# Substitutions in a minibinder against an archaeal DUF5658 protein

The target was an archaeal DUF5658 domain-containing protein, possibly just one domain of it. Its binding site was mostly helical, with adjoining loops, and mixed nonpolar side chains with polar and charged groups.

Target sequence: MGLEDFIEARKDFIKDNKNLFIFLCAATALDAVTTYIGVKIVGIDSELYAPARGAFEIFGPEIGVFGLSAAYIYASAALAGNIERFTGFSSRVAGTIFAIPKAIGAAANTVTLATAVYTIYNAGLTLPQILEYLAK

Starting 70-residue minibinder: KEKVEKKMEKLKKSYKSVVSAIESAVEKALSSGDFFERFLALVYGRDIFNFARAIYFFQLSEILKEEKEE

This is the structural model for those sequences.
Amino acid sequence: MGLEDFIEARKDFIKDNKNLFIFLCAATALDAVTTYIGVKIVGIDSELYAPARGAFEIFGPEIGVFGLSAAYIYASAALAGNIERFTGFSSRVAGTIFAIPKAIGAAANTVTLATAVYTIYNAGLTLPQILEYLAK
Amino acid sequence: KEKVEKKMEKLKKSYKSVVSAIESAVEKALSSGDFFERFLALVYGRDIFNFARAIYFFQLSEILKEEKEE
């Protein structure tokens, strides 16, 4: 197995699963942007998942959030393509397994932020009260 | 109005307890000897936190919307 074969399997995934790859990229980007908004408002403690919070501490929020997101997109496509090449397991199924958590994260983060804005403007909650729900 | 504040405090306490439980479960799964448990915790673990948070913010908005309508 050569490096060229590994790179080609990723390219094959993207060619064979163009719409899924676009969805993966969009979901990952939205998840990243909504995470970044939370981190800039609240600080790193808005990230409840310890491994990601640790990366934000080490690399800073910009590199941590967007760097991990770019790495996730690359690794997901590469793994899905290589899984099919070496095992025959559908790269569409594998790619979907990797995309779903980003879609869930993007949707969840969007609901959280939209709800937070709603409660501030319509219910008179103070920012400190909302921060207790956003941060660990 | 006082009842709303009590509902919000109860919700906050429940939410913080759930987040702590998720943290413990995810940390345990990330340290598991089972590759499948580690994989699920790495790829989906973050979502469990974010989904729980979204549910509790939605519940908060429902409490506040209900009170405002009455």

All structures and effects came from comparing computed models, and none was measured. Each variant was built on the template, the best design up to that point. Residues belong to the binder unless assigned to the target.

## M8F+L11P+R53E+A54E

In helix 1, Met8 hydrogen-bonded to target Tyr133, which Leu11 grazed. In helix 2, Arg53 bonded to the target backbone at Ser46 and Leu134, and Ala54 lay against target Ala108 and Val111.

The variant was flagged for a large predicted affinity loss. No reliable complex emerged. A proline within a helix or a charge against nonpolar surface could have been responsible.

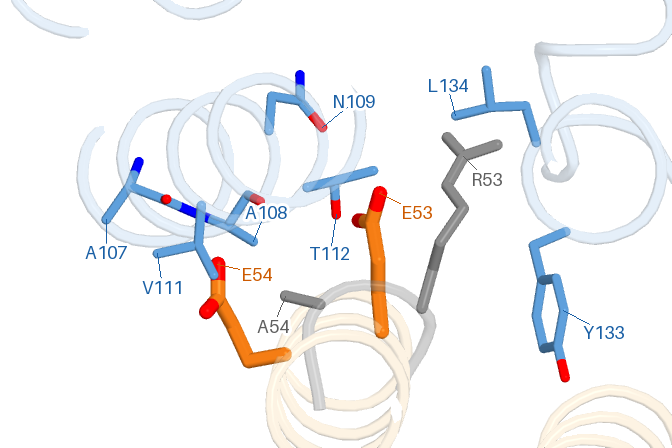
R53E+A54E laid onto the template's pose near target Ala108, Val111 and Thr112, with old side chains gray, new ones orange and target residues blue. Here and below, any dashes link polar atoms that lie close in one sampled model; the text follows the consensus of the predictions, so the two can differ.

## K16F+V26W+R46V+R53F

Lys16 and Arg53 bonded to the target backbone, and Val26 touched target Tyr49. Arg46 formed salt bridges with target Asp31 and Glu47.

Given these substitutions, the variant was expected to bind far more weakly than the template. Its position on the target was uncertain. Losing Arg46's charge pairing was one plausible cause among several.

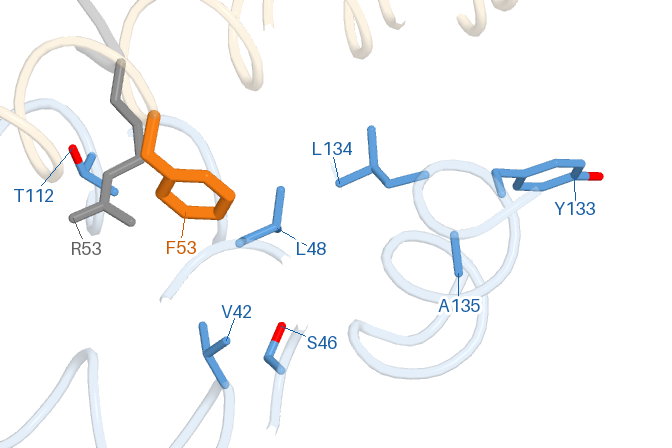
R53F near target Ser46, Leu48 and Leu134.

## F51L

Phe51, in helix 2, only brushed target Ala108.

Carrying F51L, the modelled complex appeared more stable, and this variant became the template. Leu51 rested against target Ile104, suggesting that a smaller aliphatic side chain fitted this surface better than a rigid ring.

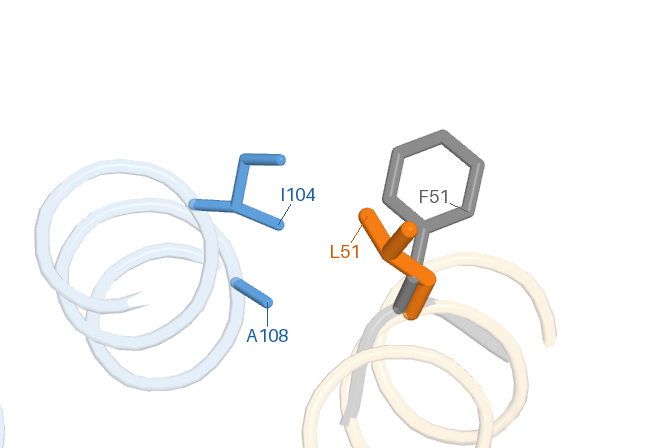
F51L beside target Ile104 and Ala108.

## K68H

Lys68, near the C terminus, lay against target Asn122 and hydrogen-bonded to its backbone.

Under K68H, the predicted interface became neither stronger nor weaker, so lysine stayed. Histidine kept the bond without the packing, which apparently mattered little.

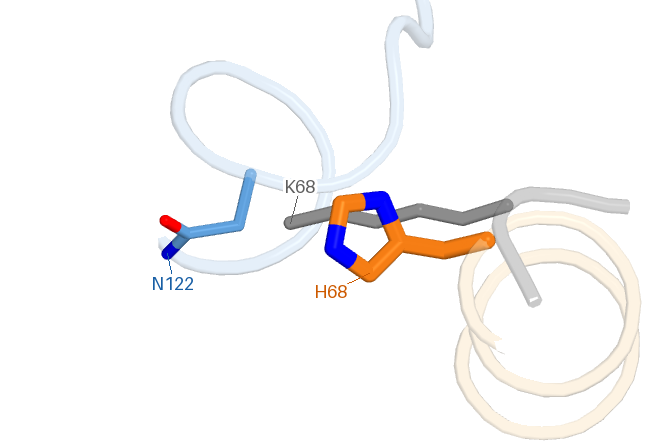
K68H beside target Asn122.

## L30V+F39L+A41N+R53Q

Leu30 touched target Pro51, Phe39 touched target Phe98, and Ala41's backbone bonded to target Tyr49. Arg53 reached target Ser46, Leu48 and Thr112.

This set signalled a large predicted drop in affinity and was discarded. The binder could not be placed reliably. Shrinking two hydrophobic side chains may have contributed, but no substitution was isolated.

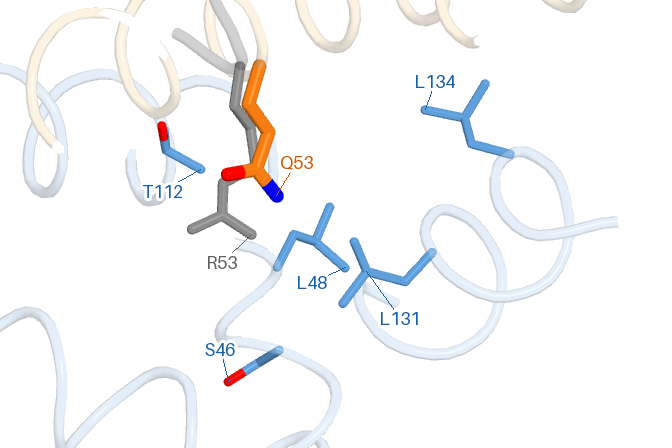
R53Q near target Ser46, Leu48 and Thr112.

## N50Q+F57M+K65I

Along helix 2, Asn50 skimmed target Ala108, Asn109 and Thr112. Phe57 sat among target Thr112, Thr115, Ala116, Ile130, Tyr133 and Leu134, while Lys65 touched target Tyr118.

The variant was expected to surpass the template in binding, and all three substitutions were carried forward. Gln50, one methylene longer, hydrogen-bonded to target Asp31 and Asn109. Met57 kept the ring's partners except target Tyr133, and Ile65 added target Asn122. Better polar reach and closer packing may both have helped.

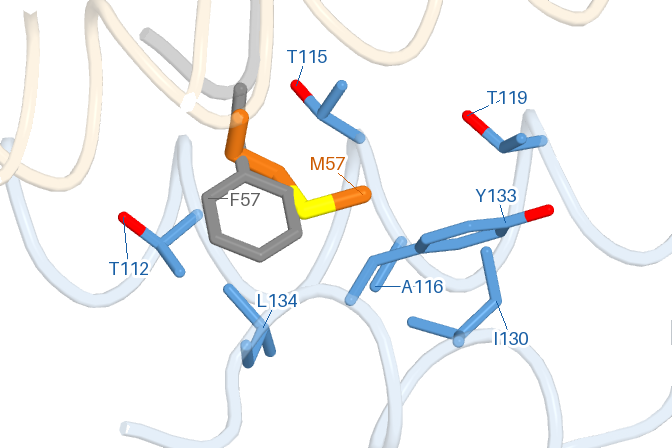
F57M among target Thr112, Thr115, Ala116, Ile130 and Leu134.

## A41V+G45I+A54L

Ala41's backbone bonded to target Tyr49, which Gly45 grazed. Ala54 fitted against target Ala108 and Val111.

With these substitutions, the modelled complex appeared much less stable, and the template stood. Ile45 met target Tyr49 and Leu54 met target Val111 and Thr112, but Val41, Val26 and Leu30 lost their target contacts. Added bulk at close-fitting positions probably displaced the binder.

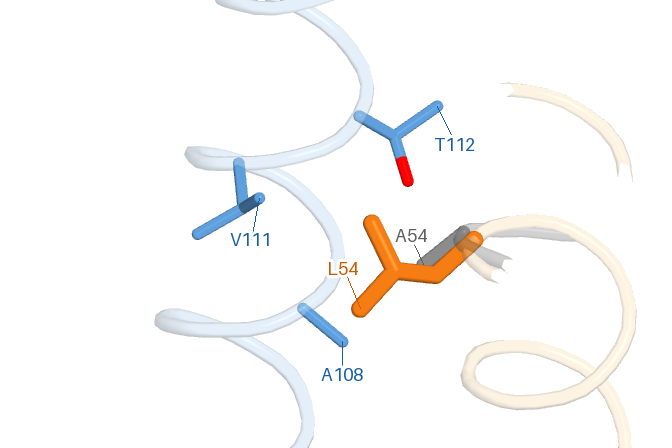
A54L beside target Ala108, Val111 and Thr112.

## V19I

Val19, in helix 1, made no consistent contact with the target.

Under V19I, predicted interface strength was unchanged, and valine was retained. Ile19 just reached target Leu48, presumably too lightly to matter.

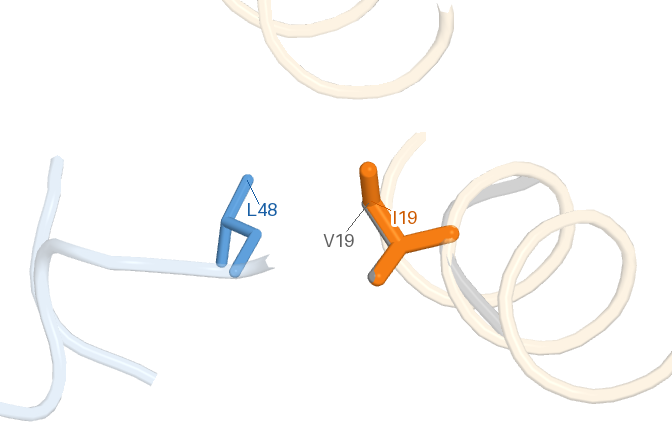
V19I near target Leu48.

## E23F+V26Q+L30V

Glu23 had no regular partner in this template, while Val26 and Leu30 covered target Tyr49 and Pro51, respectively.

The prediction flagged a large affinity loss, so none was kept. Gln26 hydrogen-bonded to target Tyr49, but Phe23 found no partner and Val30 fell away from target Pro51. Ala41 and Ala54 also lost their backbone hydrogen bonds. The new bond apparently could not offset a looser fit.

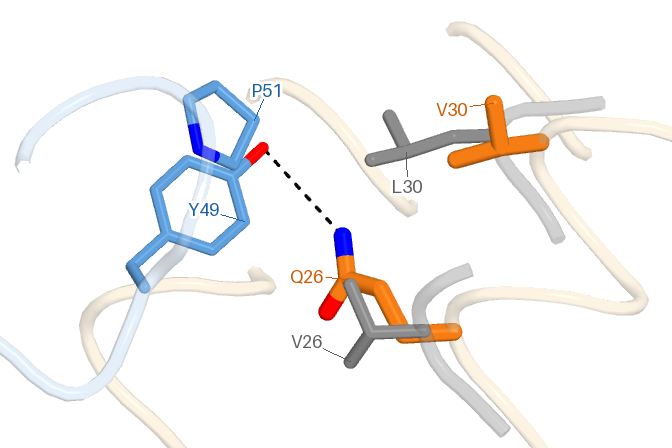
V26Q+L30V near target Tyr49 and Pro51.

## M8Y+L30V+L42E+I65V

Met8 touched target Tyr133, Leu30 touched target Pro51, and Leu42 brushed target Tyr49. Ile65 spanned target Tyr118 and Asn122.

This variant was expected to fall far short of the template in binding and was dropped. Tyr8 gained a bond to the target backbone and Glu42 remained marginal, while Val30 lost target Pro51 and Val65 lost target Tyr118. Valine seemed too short at both positions, although neither was tested alone.

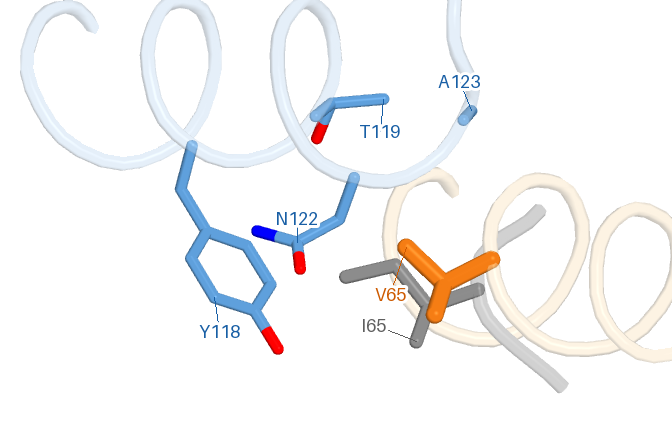
I65V near target Tyr118 and Asn122.

## F49I

Phe49, in helix 2, rested against the target loop residues Leu48 and Tyr49.

Carrying F49I, the modelled complex appeared less stable, so phenylalanine stayed. Ile49 kept both partners, but Leu30 and Leu51 lost their packing, and Asp47 approached the like-charged target Asp31. Isoleucine's branch next to the backbone may have shifted the helix.

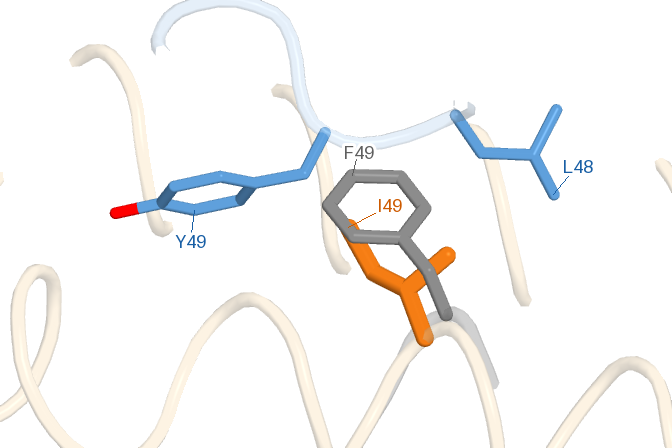
F49I against target Leu48 and Tyr49.

## D47I+Q50A+R53N+M57W

Asp47 lay against target Pro101 and Ile104. Gln50 bonded to target Asp31 and Asn109, Arg53 bonded to target Ser46, and Met57 filled the hollow around target Ala116.

Under these substitutions, the predicted interface became far weaker, and the template was retained. No dependable arrangement was found. Alanine could not supply Gln50's bonds, and tryptophan may have overfilled the hollow.

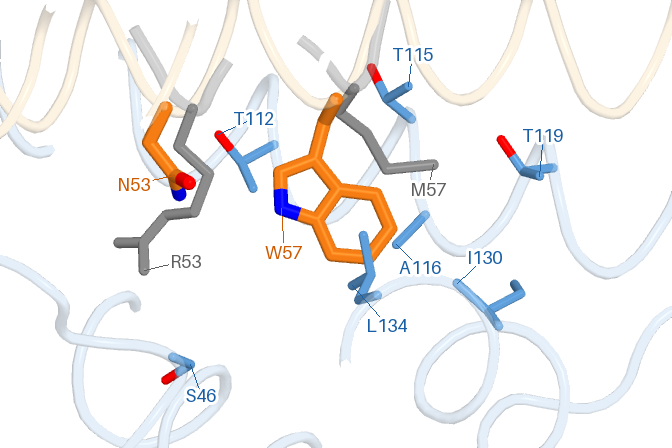
M57W+R53N near target Ser46, Thr112, Ala116 and Ile130.

## R53T

Arg53 bonded to the backbone of target Ser46 and lay along target Thr112.

R53T registered as probably neutral for predicted affinity and was not adopted. Thr53 lost the bond and only skimmed target Leu48 and Thr112. Arginine was therefore dispensable here, which cautions against blaming its removal alone for the earlier losses.

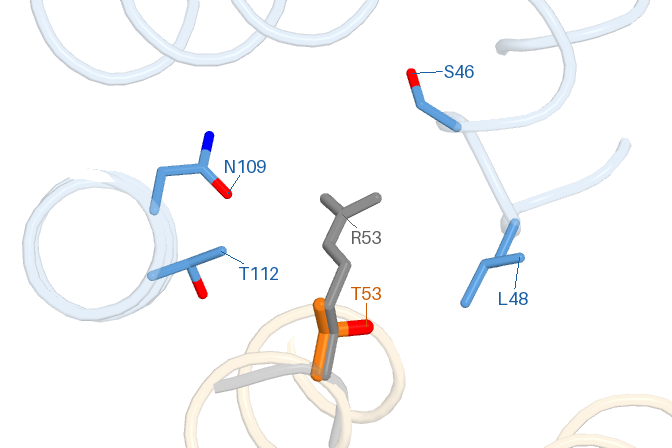
R53T near target Ser46, Leu48 and Thr112.

## M8I+K16L+D47P+S61N

Met8 touched target Tyr133, and Lys16 touched target Lys136. Asp47 faced target Pro101 and Ile104, while Ser61 hydrogen-bonded to target Thr119.

Given this set, the variant was expected to bind better, and it became the template. Ile8, Leu16 and Pro47 kept their predecessors' partners, and Asn61 kept the bond while adding contacts with target Thr115 and Tyr118. Removing charges beside a target lysine and a nonpolar patch may have helped, even though proline usually strains a helix. The individual contributions remained unresolved.

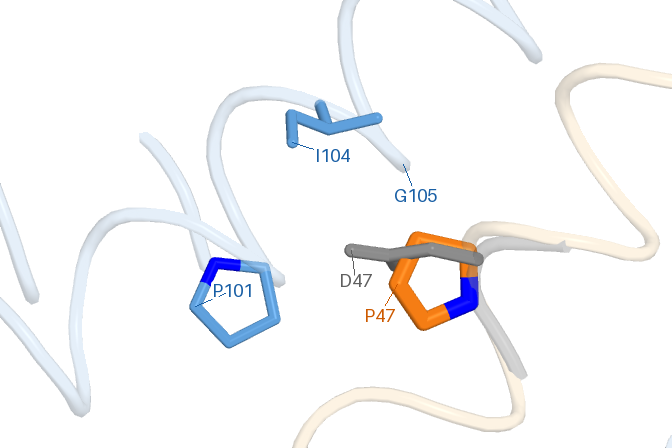
D47P beside target Pro101, Ile104 and Gly105.

## K12R

Lys12, in helix 1, bonded to the target backbone at Glu132 and Ala135.

With K12R, the modelled complex appeared as stable as the template, which stayed in place. Arg12 kept only the bond to target Ala135, suggesting that either basic side chain served.

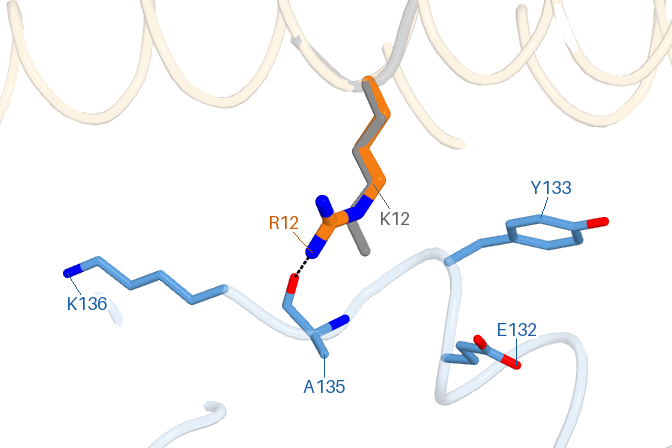
K12R near target Glu132 and Ala135.

## E23D+N61S+I65L

Glu23 now formed a salt bridge with target Lys136. Asn61 engaged target Thr115, Tyr118 and Thr119, and Ile65 touched target Tyr118, Asn122 and Ala123.

Under these substitutions, the predicted interface was about equally strong, and none was kept. The shorter Asp23 lost the bridge, Ser61 still bonded to target Thr119, and Leu65 preserved isoleucine's contacts. Unless opposing effects cancelled, neither the bridge nor Asn61's extra packing was critical.

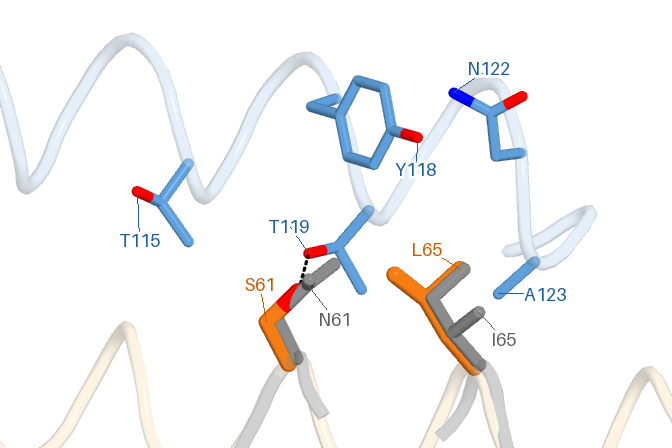
I65L+N61S near target Tyr118, Thr119, Asn122 and Ala123.

## S31N+F49M+Q50N

Ser31 had no lasting target contact. Phe49 lay against target Leu48 and Tyr49, while Gln50 linked target Asp31 and Asn109.

This combination was flagged for a predicted affinity loss and set aside. Asn31 remained unengaged and Met49 kept both partners, but Asn50 no longer reached target Asp31 or Gly105. Shortening the amide was a plausible cause, although Leu30 also lost its hold on target Pro51.

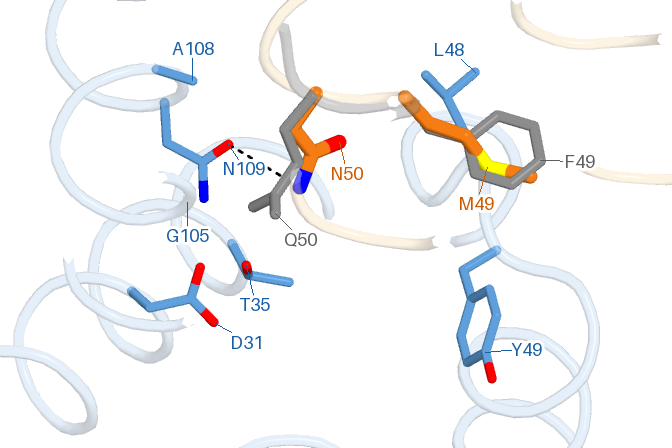
Q50N+F49M near target Asp31, Leu48, Tyr49 and Asn109.

## K13D

Lys13, in helix 1, did not consistently touch the target.

Given K13D, the variant was expected to equal the template in binding, so lysine remained. Asp13 was equally unengaged, which probably explains why reversing the charge mattered little.

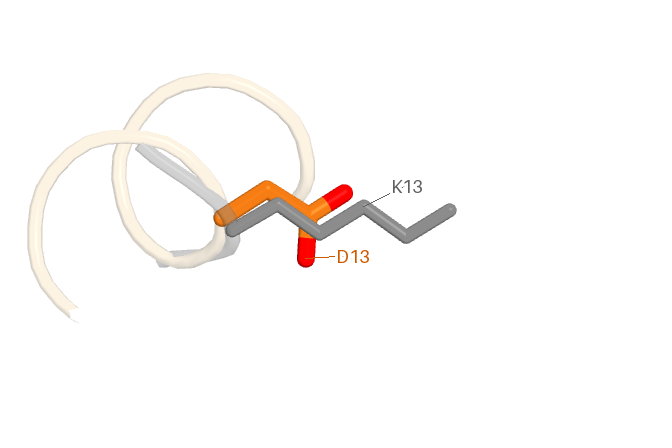
K13D, with no target residue close enough to be drawn.

## F49L

Phe49 still rested against target Leu48 and Tyr49.

Carrying F49L, the modelled complex appeared equally stable, and the template was unchanged. Leu49 kept both partners, so an aromatic ring seemed unnecessary. Leucine branches farther from the backbone than isoleucine, which may explain their different outcomes, although the templates also differed.

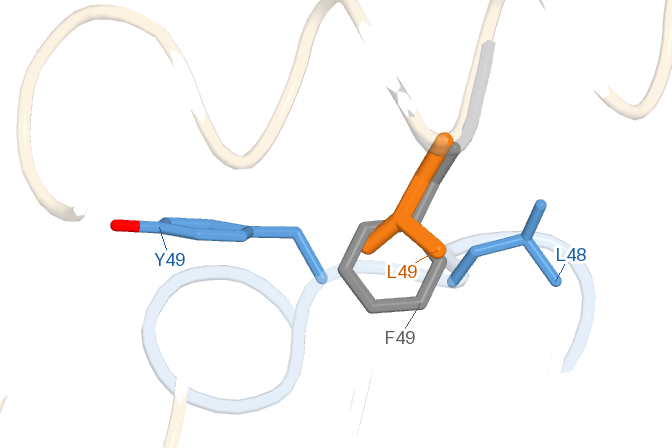
F49L against target Leu48 and Tyr49.

## The final design

The best design combined F51L, N50Q+F57M+K65I and M8I+K16L+D47P+S61N. Its interface was modelled with confidence, and it was predicted to bind far better than the starting design.

Final sequence: KEKVEKKIEKLKKSYLSVVSAIESAVEKALSSGDFFERFLALVYGRPIFQLARAIYMFQLNEILIEEKEE

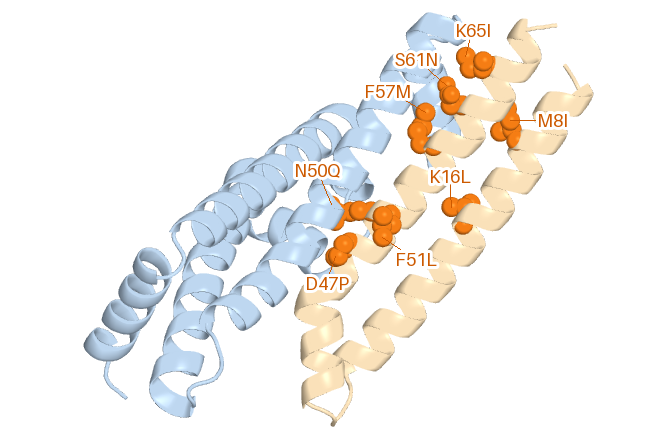
The final complex, with the target pale blue, the binder pale orange and side chains that differ from the start as orange spheres.

## What the target wants from a binder

The predictions favored an interface carried mainly by helix 2. At its polar center, Arg46 paired with target Asp31 and Glu47, and Gln50 reached target Asp31 and Asn109. Around these, the models favored leucine at 51 against target Ile104, a small alanine at 54, and methionine at 57 in the hollow by target Ala116. Farther along, asparagine or serine at 61 bonded to target Thr119, and isoleucine or leucine at 65 covered target Tyr118. The target's Leu48–Tyr49 loop accepted phenylalanine or leucine at 49, with Val26 and Leu30 extending the cover to target Pro51.

Uncharged residues at 16 and 47 accompanied a predicted gain, while positions 12, 13, 19, 53 and 68 tolerated the single substitutions tried. The predictions argued against isoleucine at 49 and, less certainly because these came in groups, against bulk or charge at 54, crowding at 41 and 45, tryptophan at 57, and shorter side chains at 30, 46 and 50.